# Side-chain replacements in a minibinder against a BD-FAE-like protein

A tryptophan on a target helix was the focus of the starting interface, contacted from both the first and third helices of a 63-residue minibinder. The target was a BD-FAE-like domain-containing protein from Bacillota, possibly a single domain of it. All structures and effects described here were computed, not measured.

Target sequence: MKETRIYKQVNNCSIYADIYYQGANSPIILYIHGGALIFGSRDWLPSEQIDFFTRSGFSVVNIDYRLAPETEFECIIEDIKDAMDWVRTKATEWYDFDIENMAVMGSSAGGYLSLLTGTMDIKPKAIVSFYGYGDILGEWYAQPSEFYCKKPRINRGSAIKQIGDEEITAGNWNRFEFYLYCRQQGVWIQEVTGMDRIHDLDKLTKFNPINNVSIDYPPTLFLHGDQDTDVPYEQSVIMHEQLKGKGVFSRLITMEGADHAFDRNFKDPTVQRAFHDVLEFLKTYLCK

Starting binder: MSEEEKLEVLRLFLEYFNKFQKKYGSNTSIESFREFLEQSPDLTEEQIEKMLEFYESFKGVLS

Backbone model:
Amino acid sequence: MKETRIYKQVNNCSIYADIYYQGANSPIILYIHGGALIFGSRDWLPSEQIDFFTRSGFSVVNIDYRLAPETEFECIIEDIKDAMDWVRTKATEWYDFDIENMAVMGSSAGGYLSLLTGTMDIKPKAIVSFYGYGDILGEWYAQPSEFYCKKPRINRGSAIKQIGDEEITAGNWNRFEFYLYCRQQGVWIQEVTGMDRIHDLDKLTKFNPINNVSIDYPPTLFLHGDQDTDVPYEQSVIMHEQLKGKGVFSRLITMEGADHAFDRNFKDPTVQRAFHDVLEFLKTYLCK
Amino acid sequence: MSEEEKLEVLRLFLEYFNKFQKKYGSNTSIESFREFLEQSPDLTEEQIEKMLEFYESFKGVLS
């Protein structure tokens, strides 16, 4: 049964979480949606994926967060930290979670945010990244994307018409025009973070998972299609190798021939096997 | 089709895709999207075909 709660009230934003509670002492999956930090909402998590985990006794907490560029990049990161804190503290007024056993899971940009939680002072017990990225400073974001450059060319004036003055926590597909512009020009970093890769490198590095892996980084599972046109498969490869180099448990499940968002085809046998592998990983690290 | 016309159709695609997802959620296909577009009296067949090309081109991002 789904319950909806506000986990954070800030400025004019109420930031929501949907909670699928599975009973006393249940372990937790905190889910973070994608959309390049520009668009999307918690509604993007398909019910069949939620049901898959809840049937196995995992409570699911599916969150919104504020979106760029209306919200400063650092404030978006603080929303993620506040969601994790809310689950461990305030949410226990309603839910008897096993608060020591929380995994963070996310897709695309939510995968990036999930990986970033492993660099924080208070870490999740495990991380699952679906086609996420460990290196926002890489050439894939810093240079024009060949794939996106084959699409109708967007000028900046047109792209920013989709951007408002007020902070939002849900963005519809009209905002994809702004993302398309960013990928065509290689300016996601500048437009989303307000920072420059040359002059603000030290600040940006603090928010780059691959630069901040420590020996106590959580066990991590990656799933990534090797034909991903949006987020290069190599983004999971390099993060996986970095974790292994630090002696941290890491597994990369390669979805051969798959593009971005392969998990939307939930009934596909290969996707089903991948989800069972995710479940076994979660049982290993969250259940005794 | 000119670059300007392609851009106009891209924006129509995003507008109609928003409506489509709101109505059908995550259970989407190119066949159901075509049927949705064909119900609109304001779209030409050329626009529909281009929008379906965008659907297939971006399907890895669209979900």
């Amino acid at each position: 049964m789904k319950e909806t709660r506000i986990y954070k009230q800030v400025n004019n934003c109420s930031i929501y979480a949907d909670i699928y509670y599975q009973g006393a002492n249940s372990p937790i999956i905190l889910y973070i949606h994608g959309g390049a930090l520009i668009f999307g909402s918690r509604d993007w998590l398909p019910s069949e994926q939620i049901d898959f985990f809840t049937r196995s006794g995992f409570s699911v907490v599916n969150i919104d967060y504020r979106l760029a560029p209306e919200t400063e990049f650092e404030c978006i990161i603080e929303d993620i930290k506040d969601a994790m804190d809310w689950v461990r503290t305030k949410a226990t007024e309603w839910y008897d979670f096993d608060i020591e056993n929380m995994a963070v899971m996310g897709s695309s940009a939510g995968g990036y945010l999930s990986l970033l939680t492993g660099t924080m002072d208070i870490k999740p017990k495990a991380i699952v990244s679906f086609y996420g990225y460990g290196d926002i400073l890489g050439e894939w974001y810093a240079q024009p994307s060949e794939f996106y450059c084959k699409k109708p060319r967007i000028n900046r004036g047109s792209a920013i018409k989709q951007i408002g003055d007020e902070e939002i926590t849900a963005g519809n597909w009209n905002r994809f025009e702004f993302y398309l512009y960013c990928r065509q020009q290689g300016v996601w970093i500048q437009e989303v973070t307000g920072m420059d890769r040359i002059h603000d490198l030290d600040k940006l590095t603090k928010f780059n998972p691959i630069n901040n892996v420590s020996i106590d980084y959580p066990p991590t599972l990656f799933l990534h299609g090797d034909q991903d046109t949006d987020v290069p498969y190599e983004q999971s490869v390099i993060m996986h190798e970095q974790l292994k180099g630090k002696g941290v448990f890491s597994r990369l499940i390669t979805m051969e021939g798959a593009d971005h968002a392969f998990d939307r085809n939930f009934k596909d046998p290969t996707v089903q096997r991948a989800f069972h592998d995710v479940l076994e990983f979660l049982k290993t690290y969250l259940c005794k | 089709m000119s670059e300007e016309e392609k851009l106009e159709v891209l924006r129509l695609f995003l507008e109609y895709f928003n409506k489509f997802q709101k109505k059908y959620g995550s259970n989407t296909s190119i066949e159901s999207f075509r049927e949705f577009l064909e119900q609109s009296p304001d779209l030409t067949e050329e626009q529909i075909e281009k929008m379906l090309e965008f659907y297939e081109s971006f399907k890895g991002v669209l979900s």

That tryptophan, Trp173, lay near the target's Phe176 and polar Asn174 and Glu177, while a target loop presented Lys151 and Pro152. Each candidate was compared with the parent, the best design up to that point, and its replacements were discarded unless stated otherwise.

## N18T+S63Q

With N18T+S63Q, predicted association was disfavored relative to the parent. Binder Asn18 had hydrogen-bonded to the target's Asn174 and Trp173 backbone, whereas the shorter threonine only grazed them. That loss probably outweighed the new packing of the binder's terminal Gln63 against target Trp44 and Arg264.

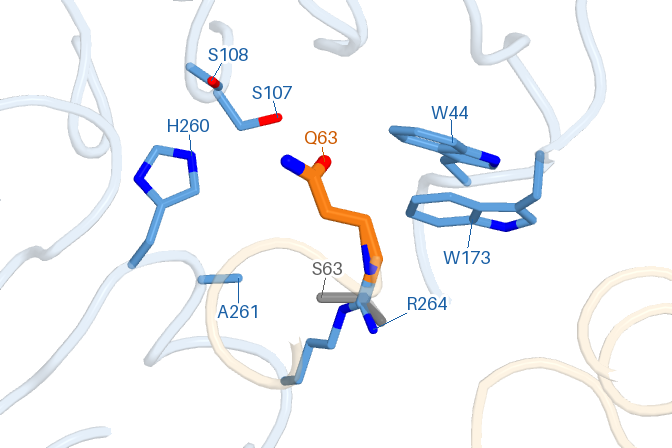
S63Q near target Trp44 and Arg264, with the old side chain gray, the new one orange and target residues blue. Only one of the repeated predictions is pictured each time, with dashes for its possible hydrogen bonds; the discussion ignores those that don't recur across predictions.

## L14N+F54V+V61Q+S63M

L14N+F54V+V61Q+S63M strongly disfavored modelled binding. In the binder, Asn14 kept target Trp173 but lost Phe176, Gln61 left both rings, and Val54 no longer reached target Pro152. New polar contacts, and Met63 packing on target Trp44, apparently could not replace this hydrophobic cover.

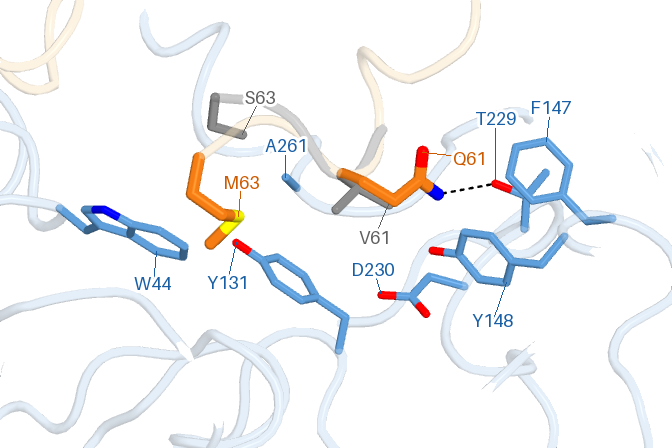
V61Q and S63M with target Trp44, Phe147, Tyr148 and Asp230.

## L7F+N18K+F58D+L62M

The L7F+N18K+F58D+L62M candidate was predicted to bind far worse, and no reliable pose emerged. Plausible liabilities were the removal of binder Asn18 and the introduction of a carboxylate where Phe58 had packed against target Tyr148, Lys151 and Phe176.

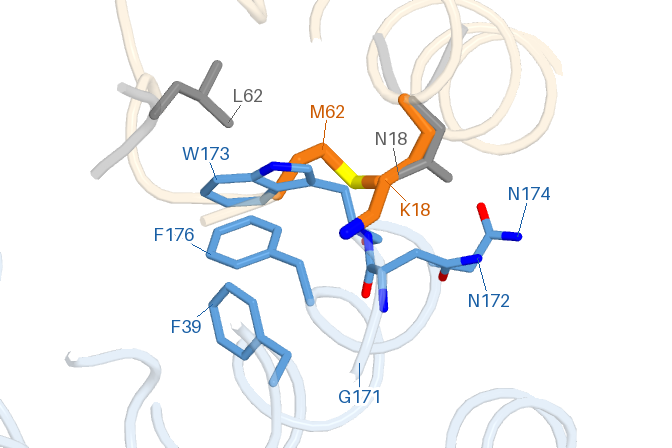
N18K and L62M, laid onto the parent's pose, near target Trp173, Asn174 and Phe176.

## S26R+S63Q

Modelled with the target, S26R+S63Q was seemingly a stronger binder and became the parent. Both serines, located in binder loops, had made only marginal contact. Arg26 formed a salt bridge with target Asp43, a backbone hydrogen bond with Arg264 and packing against Trp44, while Gln63 met target Trp44 and Ala261. The longer side chains appeared to extend the interface.

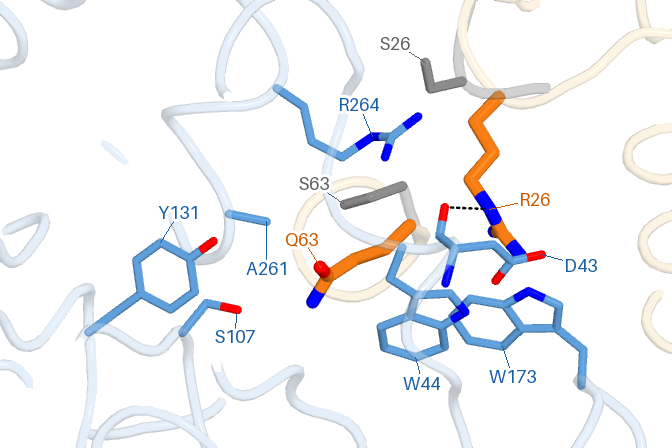
S26R and S63Q with target Asp43, Trp44, Ala261 and Arg264.

## V61I+L62R

For V61I+L62R, computed binding was weaker than the parent's. On the binder's third helix, Ile61 retained the target's Trp173 and Phe176 but lost Asp230, and Arg62 largely gave up leucine's packing on Trp173. A charged side chain probably suited this aromatic surface poorly. The salt bridge to target Asp43 also disappeared.

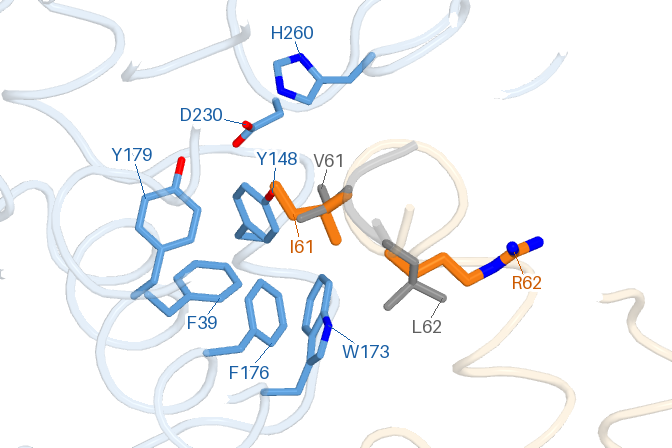
V61I and L62R beside target Trp173, Phe176 and Asp230.

## K6R+R11I+R26E+N27L

Predicted association was strongly disfavored with K6R+R11I+R26E+N27L. Binder Arg11 had bonded to target Ser158 and paired with Glu177, which isoleucine could not do, and Asn18 lost its hydrogen bonds too. Glu26 paired with target Arg264 and Arg6 reached the Lys150 backbone, apparently without compensating. Leu27 found no stable partner.

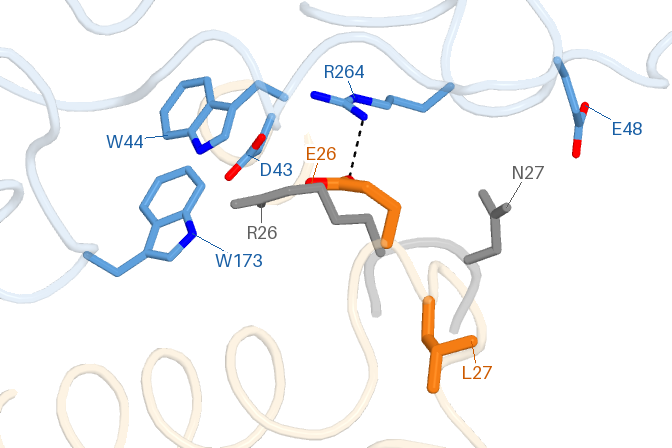
R26E and N27L near target Asp43, Glu48 and Arg264.

## N18A+R26I

N18A+R26I disfavored computed binding. Binder Ala18 still touched target Asn172 but lacked the amide that had bonded to Trp173 and Asn174. Ile26 packed against target Trp44, Pro46 and Arg264, giving up the salt bridge. Both changes removed polar interactions, and either could have been responsible.

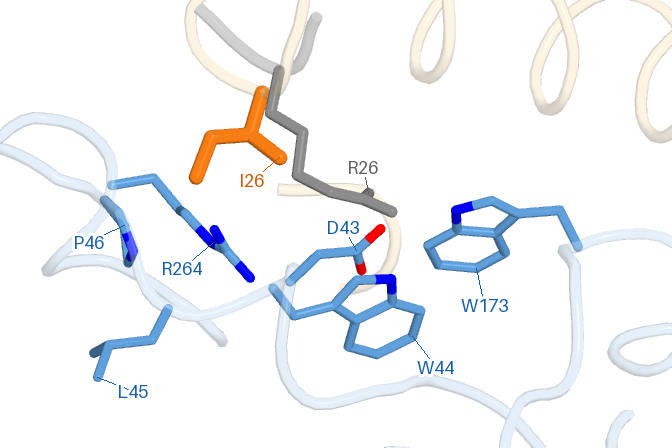
R26I among target Asp43, Trp44, Pro46 and Arg264.

## L10V+F17W

The modelled binding of L10V+F17W was judged far worse. Binder Val10 and Trp17 kept their respective target partners, Pro152 and Trp173, so direct contacts did not explain the decline. Elsewhere, binder Arg11 and Arg26 approached the like charges of target Lys161 and Arg264, suggesting a shifted fit.

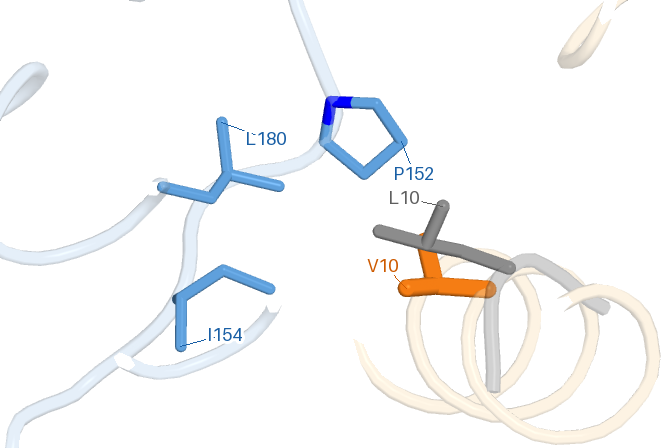
L10V beside target Pro152, Ile154 and Leu180.

## L7I+L10R+F17L+R26E

L7I+L10R+F17L+R26E was seemingly a much weaker binder in the model and could not be placed with confidence. It put a charge where binder Leu10 had packed against target Pro152 and reversed the charge facing target Asp43, but the cause remained unresolved.

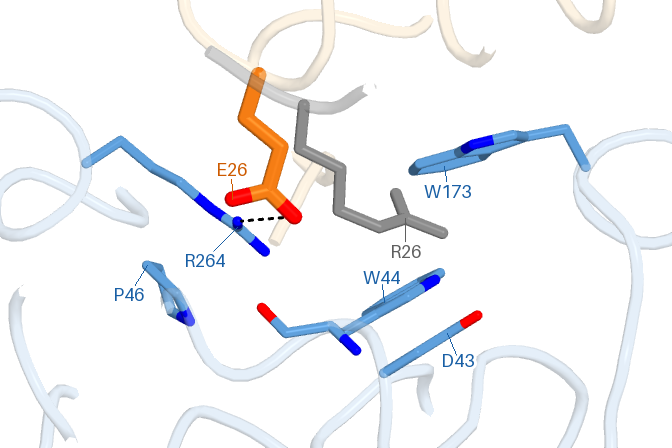
R26E near target Asp43, Trp44 and Arg264.

## N27R+L62E

With N27R+L62E, predicted binding was far weaker than the parent's. Binder Glu62 abandoned target Trp173 for Arg264, which Arg27 only brushed, and the salt bridge to target Asp43 was lost. As with arginine, a charge at position 62 seemed a poor substitute for hydrophobic contact.

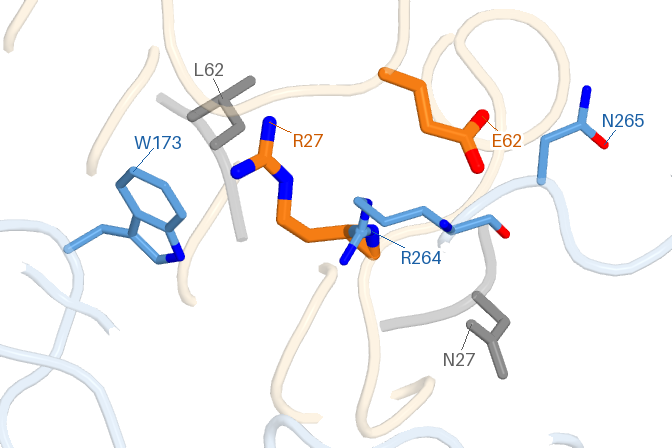
L62E and N27R near target Trp173 and Arg264, with the old binder laid onto the new pose.

## L14T+S57E

For the binder carrying L14T+S57E, modelled association was strongly disfavored. Leu14 had spanned the target's Trp173 and Phe176, but the smaller threonine reached only Trp173. Binder Glu57 turned a hydrogen bond with target Lys151 into a salt bridge, while Arg26 lost its own. The added ion pair apparently did not offset these losses.

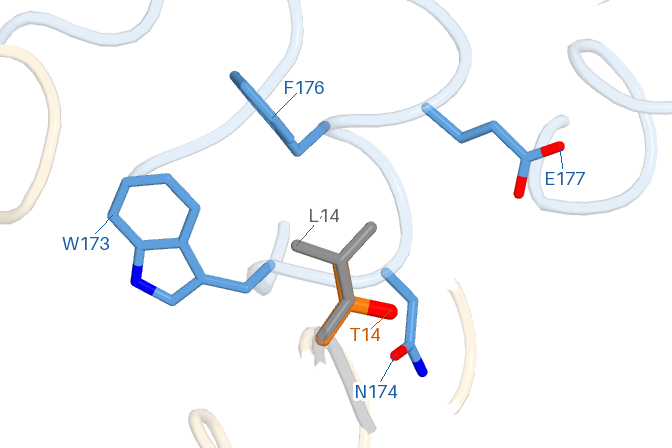
L14T facing target Trp173 and Phe176.

## L7A+R26S

L7A+R26S had a roughly neutral influence on predicted binding, and the parent was retained. Binder Ala7 withdrew from target Pro152 and Ser26 relinquished Asp43 and Trp44, while Glu3 gained a hydrogen bond to the target's Arg153 backbone. Leu7 and Arg26 therefore seemed dispensable, although opposing effects could have cancelled.

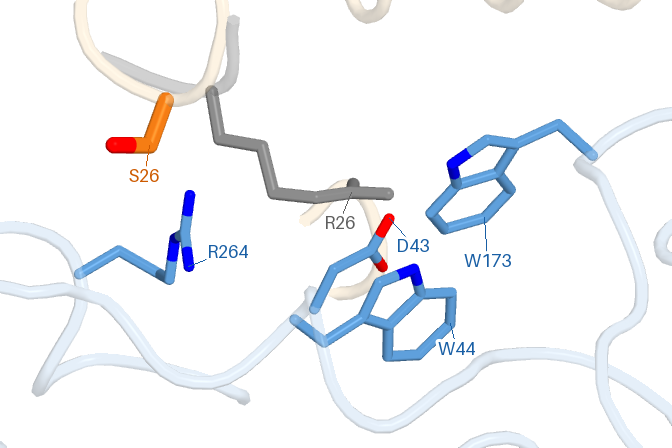
R26S near target Asp43, Trp44 and Arg264.

## L14I+E15S+L62K+Q63E

The computed binding of L14I+E15S+L62K+Q63E was judged far worse, with no dependable pose. Binder positions 14 and 62 had both packed against target Trp173, so altered branching at one and a charge at the other may have disrupted that contact.

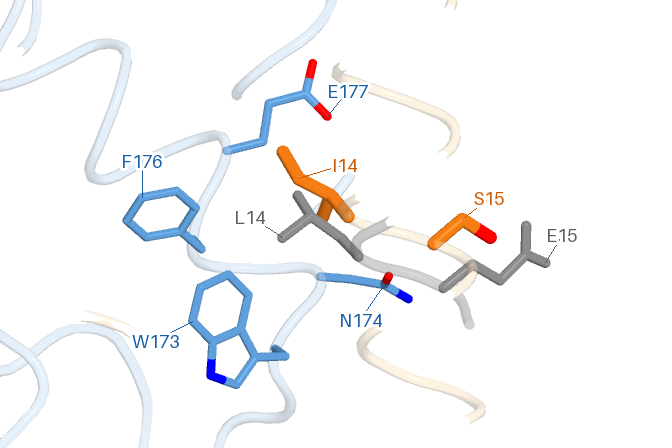
L14I and E15S near target Trp173, Asn174 and Phe176.

## L7M+R11S+F17L+N27V

In the model, L7M+R11S+F17L+N27V was seemingly a weaker binder. Its Ser11 hydrogen-bonded to target Glu177 but lacked arginine's charge and its bond to Ser158, a plausible cost. Met7 shifted from target Pro152 to Ile154, Leu17 stayed on Trp173, and Val27 made no lasting contact. Binder Arg26 also lost its salt bridge.

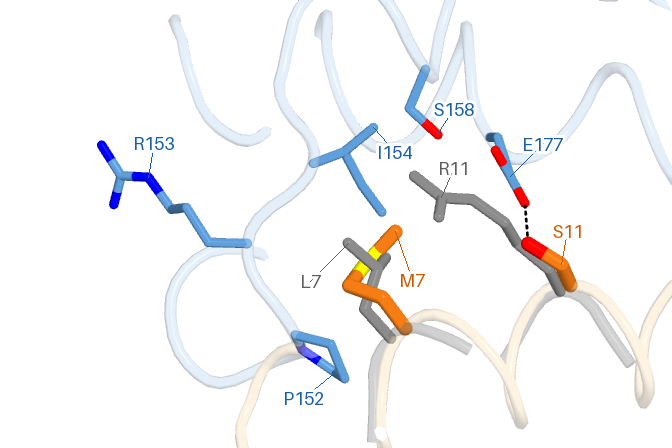
L7M and R11S with target Pro152, Ile154, Ser158 and Glu177.

## L7A+F17L+F58L+L62F

With L7A+F17L+F58L+L62F, predicted binding was stronger, and this candidate became the parent. Binder Phe62 contacted both target Trp173 and Phe176, where leucine had reached only the tryptophan. Leu58 exchanged target Tyr148 for Phe147, Leu17 held Trp173, and Ala7 eased away from Pro152.

Redistributing hydrophobic bulk may have improved the fit around the target's rings, though no single replacement could be credited. The gain came despite loss of the salt bridge to target Asp43.

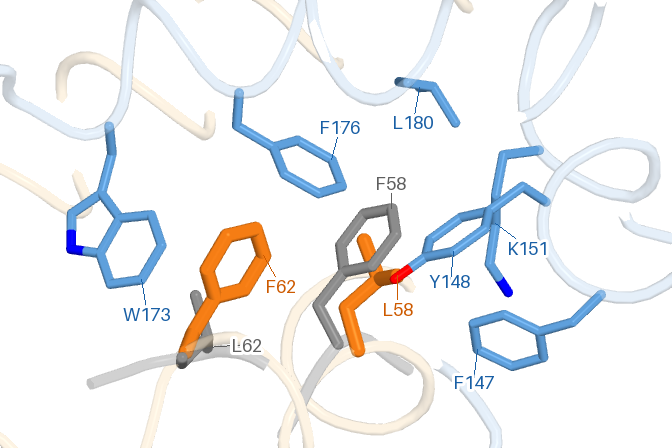
F58L and L62F against target Phe147, Tyr148, Trp173 and Phe176.

## L10M+L14M+Q21M+F54M

L10M+L14M+Q21M+F54M strongly disfavored predicted association. Binder Met10 gained packing on target Pro152, Ile154 and Leu180, and Met54 kept Pro152. However, Met14 left target Trp173, Met21 could not retain glutamine's hydrogen bond to it, and binder Arg11 lost target Ser158. Flexible hydrophobic chains seemingly did not replace these specific contacts.

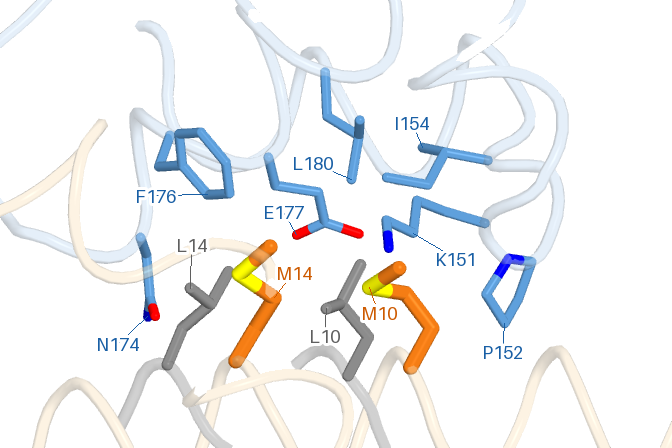
L14M and L10M with target Pro152, Ile154, Phe176 and Leu180.

## K6M+E15S+S57Y+F62Y

K6M+E15S+S57Y+F62Y was predicted to bind far worse than the parent. Binder Tyr62 packed widely and hydrogen-bonded to target Asp230, Tyr57 traded a hydrogen bond with Lys151 for packing, and Met6 and Ser15 changed little. Meanwhile, binder Leu58 lost target Phe147 and Lys151, and Val61 lost Phe176. The tyrosines may have displaced their neighbors.

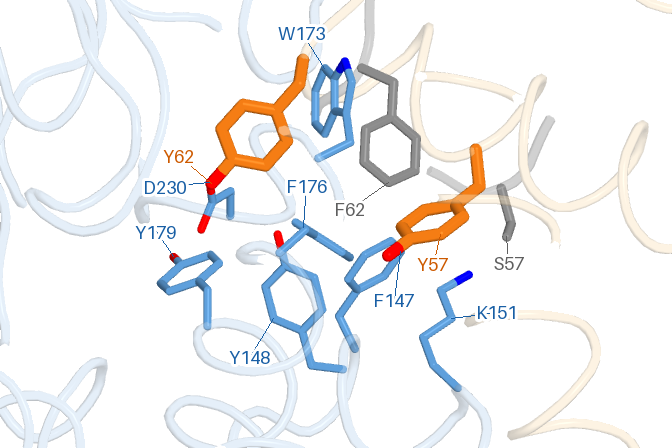
F62Y and S57Y among target Phe147, Lys151, Trp173 and Asp230.

## The final design

The best design carried L7A+F17L+S26R+F58L+L62F+S63Q. It was predicted to bind far better than the starting binder, with a confidently modelled interface.

Final binder: MSEEEKAEVLRLFLEYLNKFQKKYGRNTSIESFREFLEQSPDLTEEQIEKMLEFYESLKGVFQ

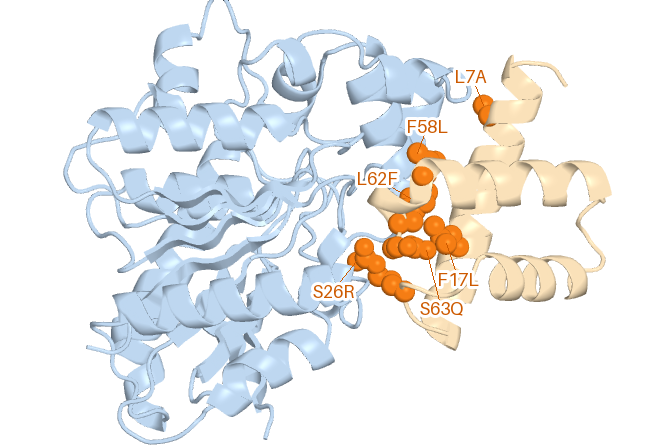
The final complex, with the target pale blue, the binder pale orange and side chains differing from the start shown as orange spheres.

## What the target asked of a binder

The predictions favored close hydrophobic packing around target Trp173 and Phe176, supplied by binder Leu14, Leu17, Leu58, Val61 and Phe62, with Phe54 resting on target Pro152. Around this core they favored matched polar groups: the Asn18 amide for target Trp173 and Asn174, Gln21 for Trp173, the Arg11 charge for Glu177, and Ser57 for Lys151. Binder Arg26 and Gln63 extended the interface toward target Trp44 and Arg264, although the salt bridge to Asp43 appeared optional and position 7 tolerated alanine.

The predictions argued against replacing binder Arg11, Leu14 or Asn18, placing charges at positions 58 or 62, and adding contacts at the expense of existing packing. Because every candidate combined replacements, these preferences remained inferences from recurring patterns and contacts.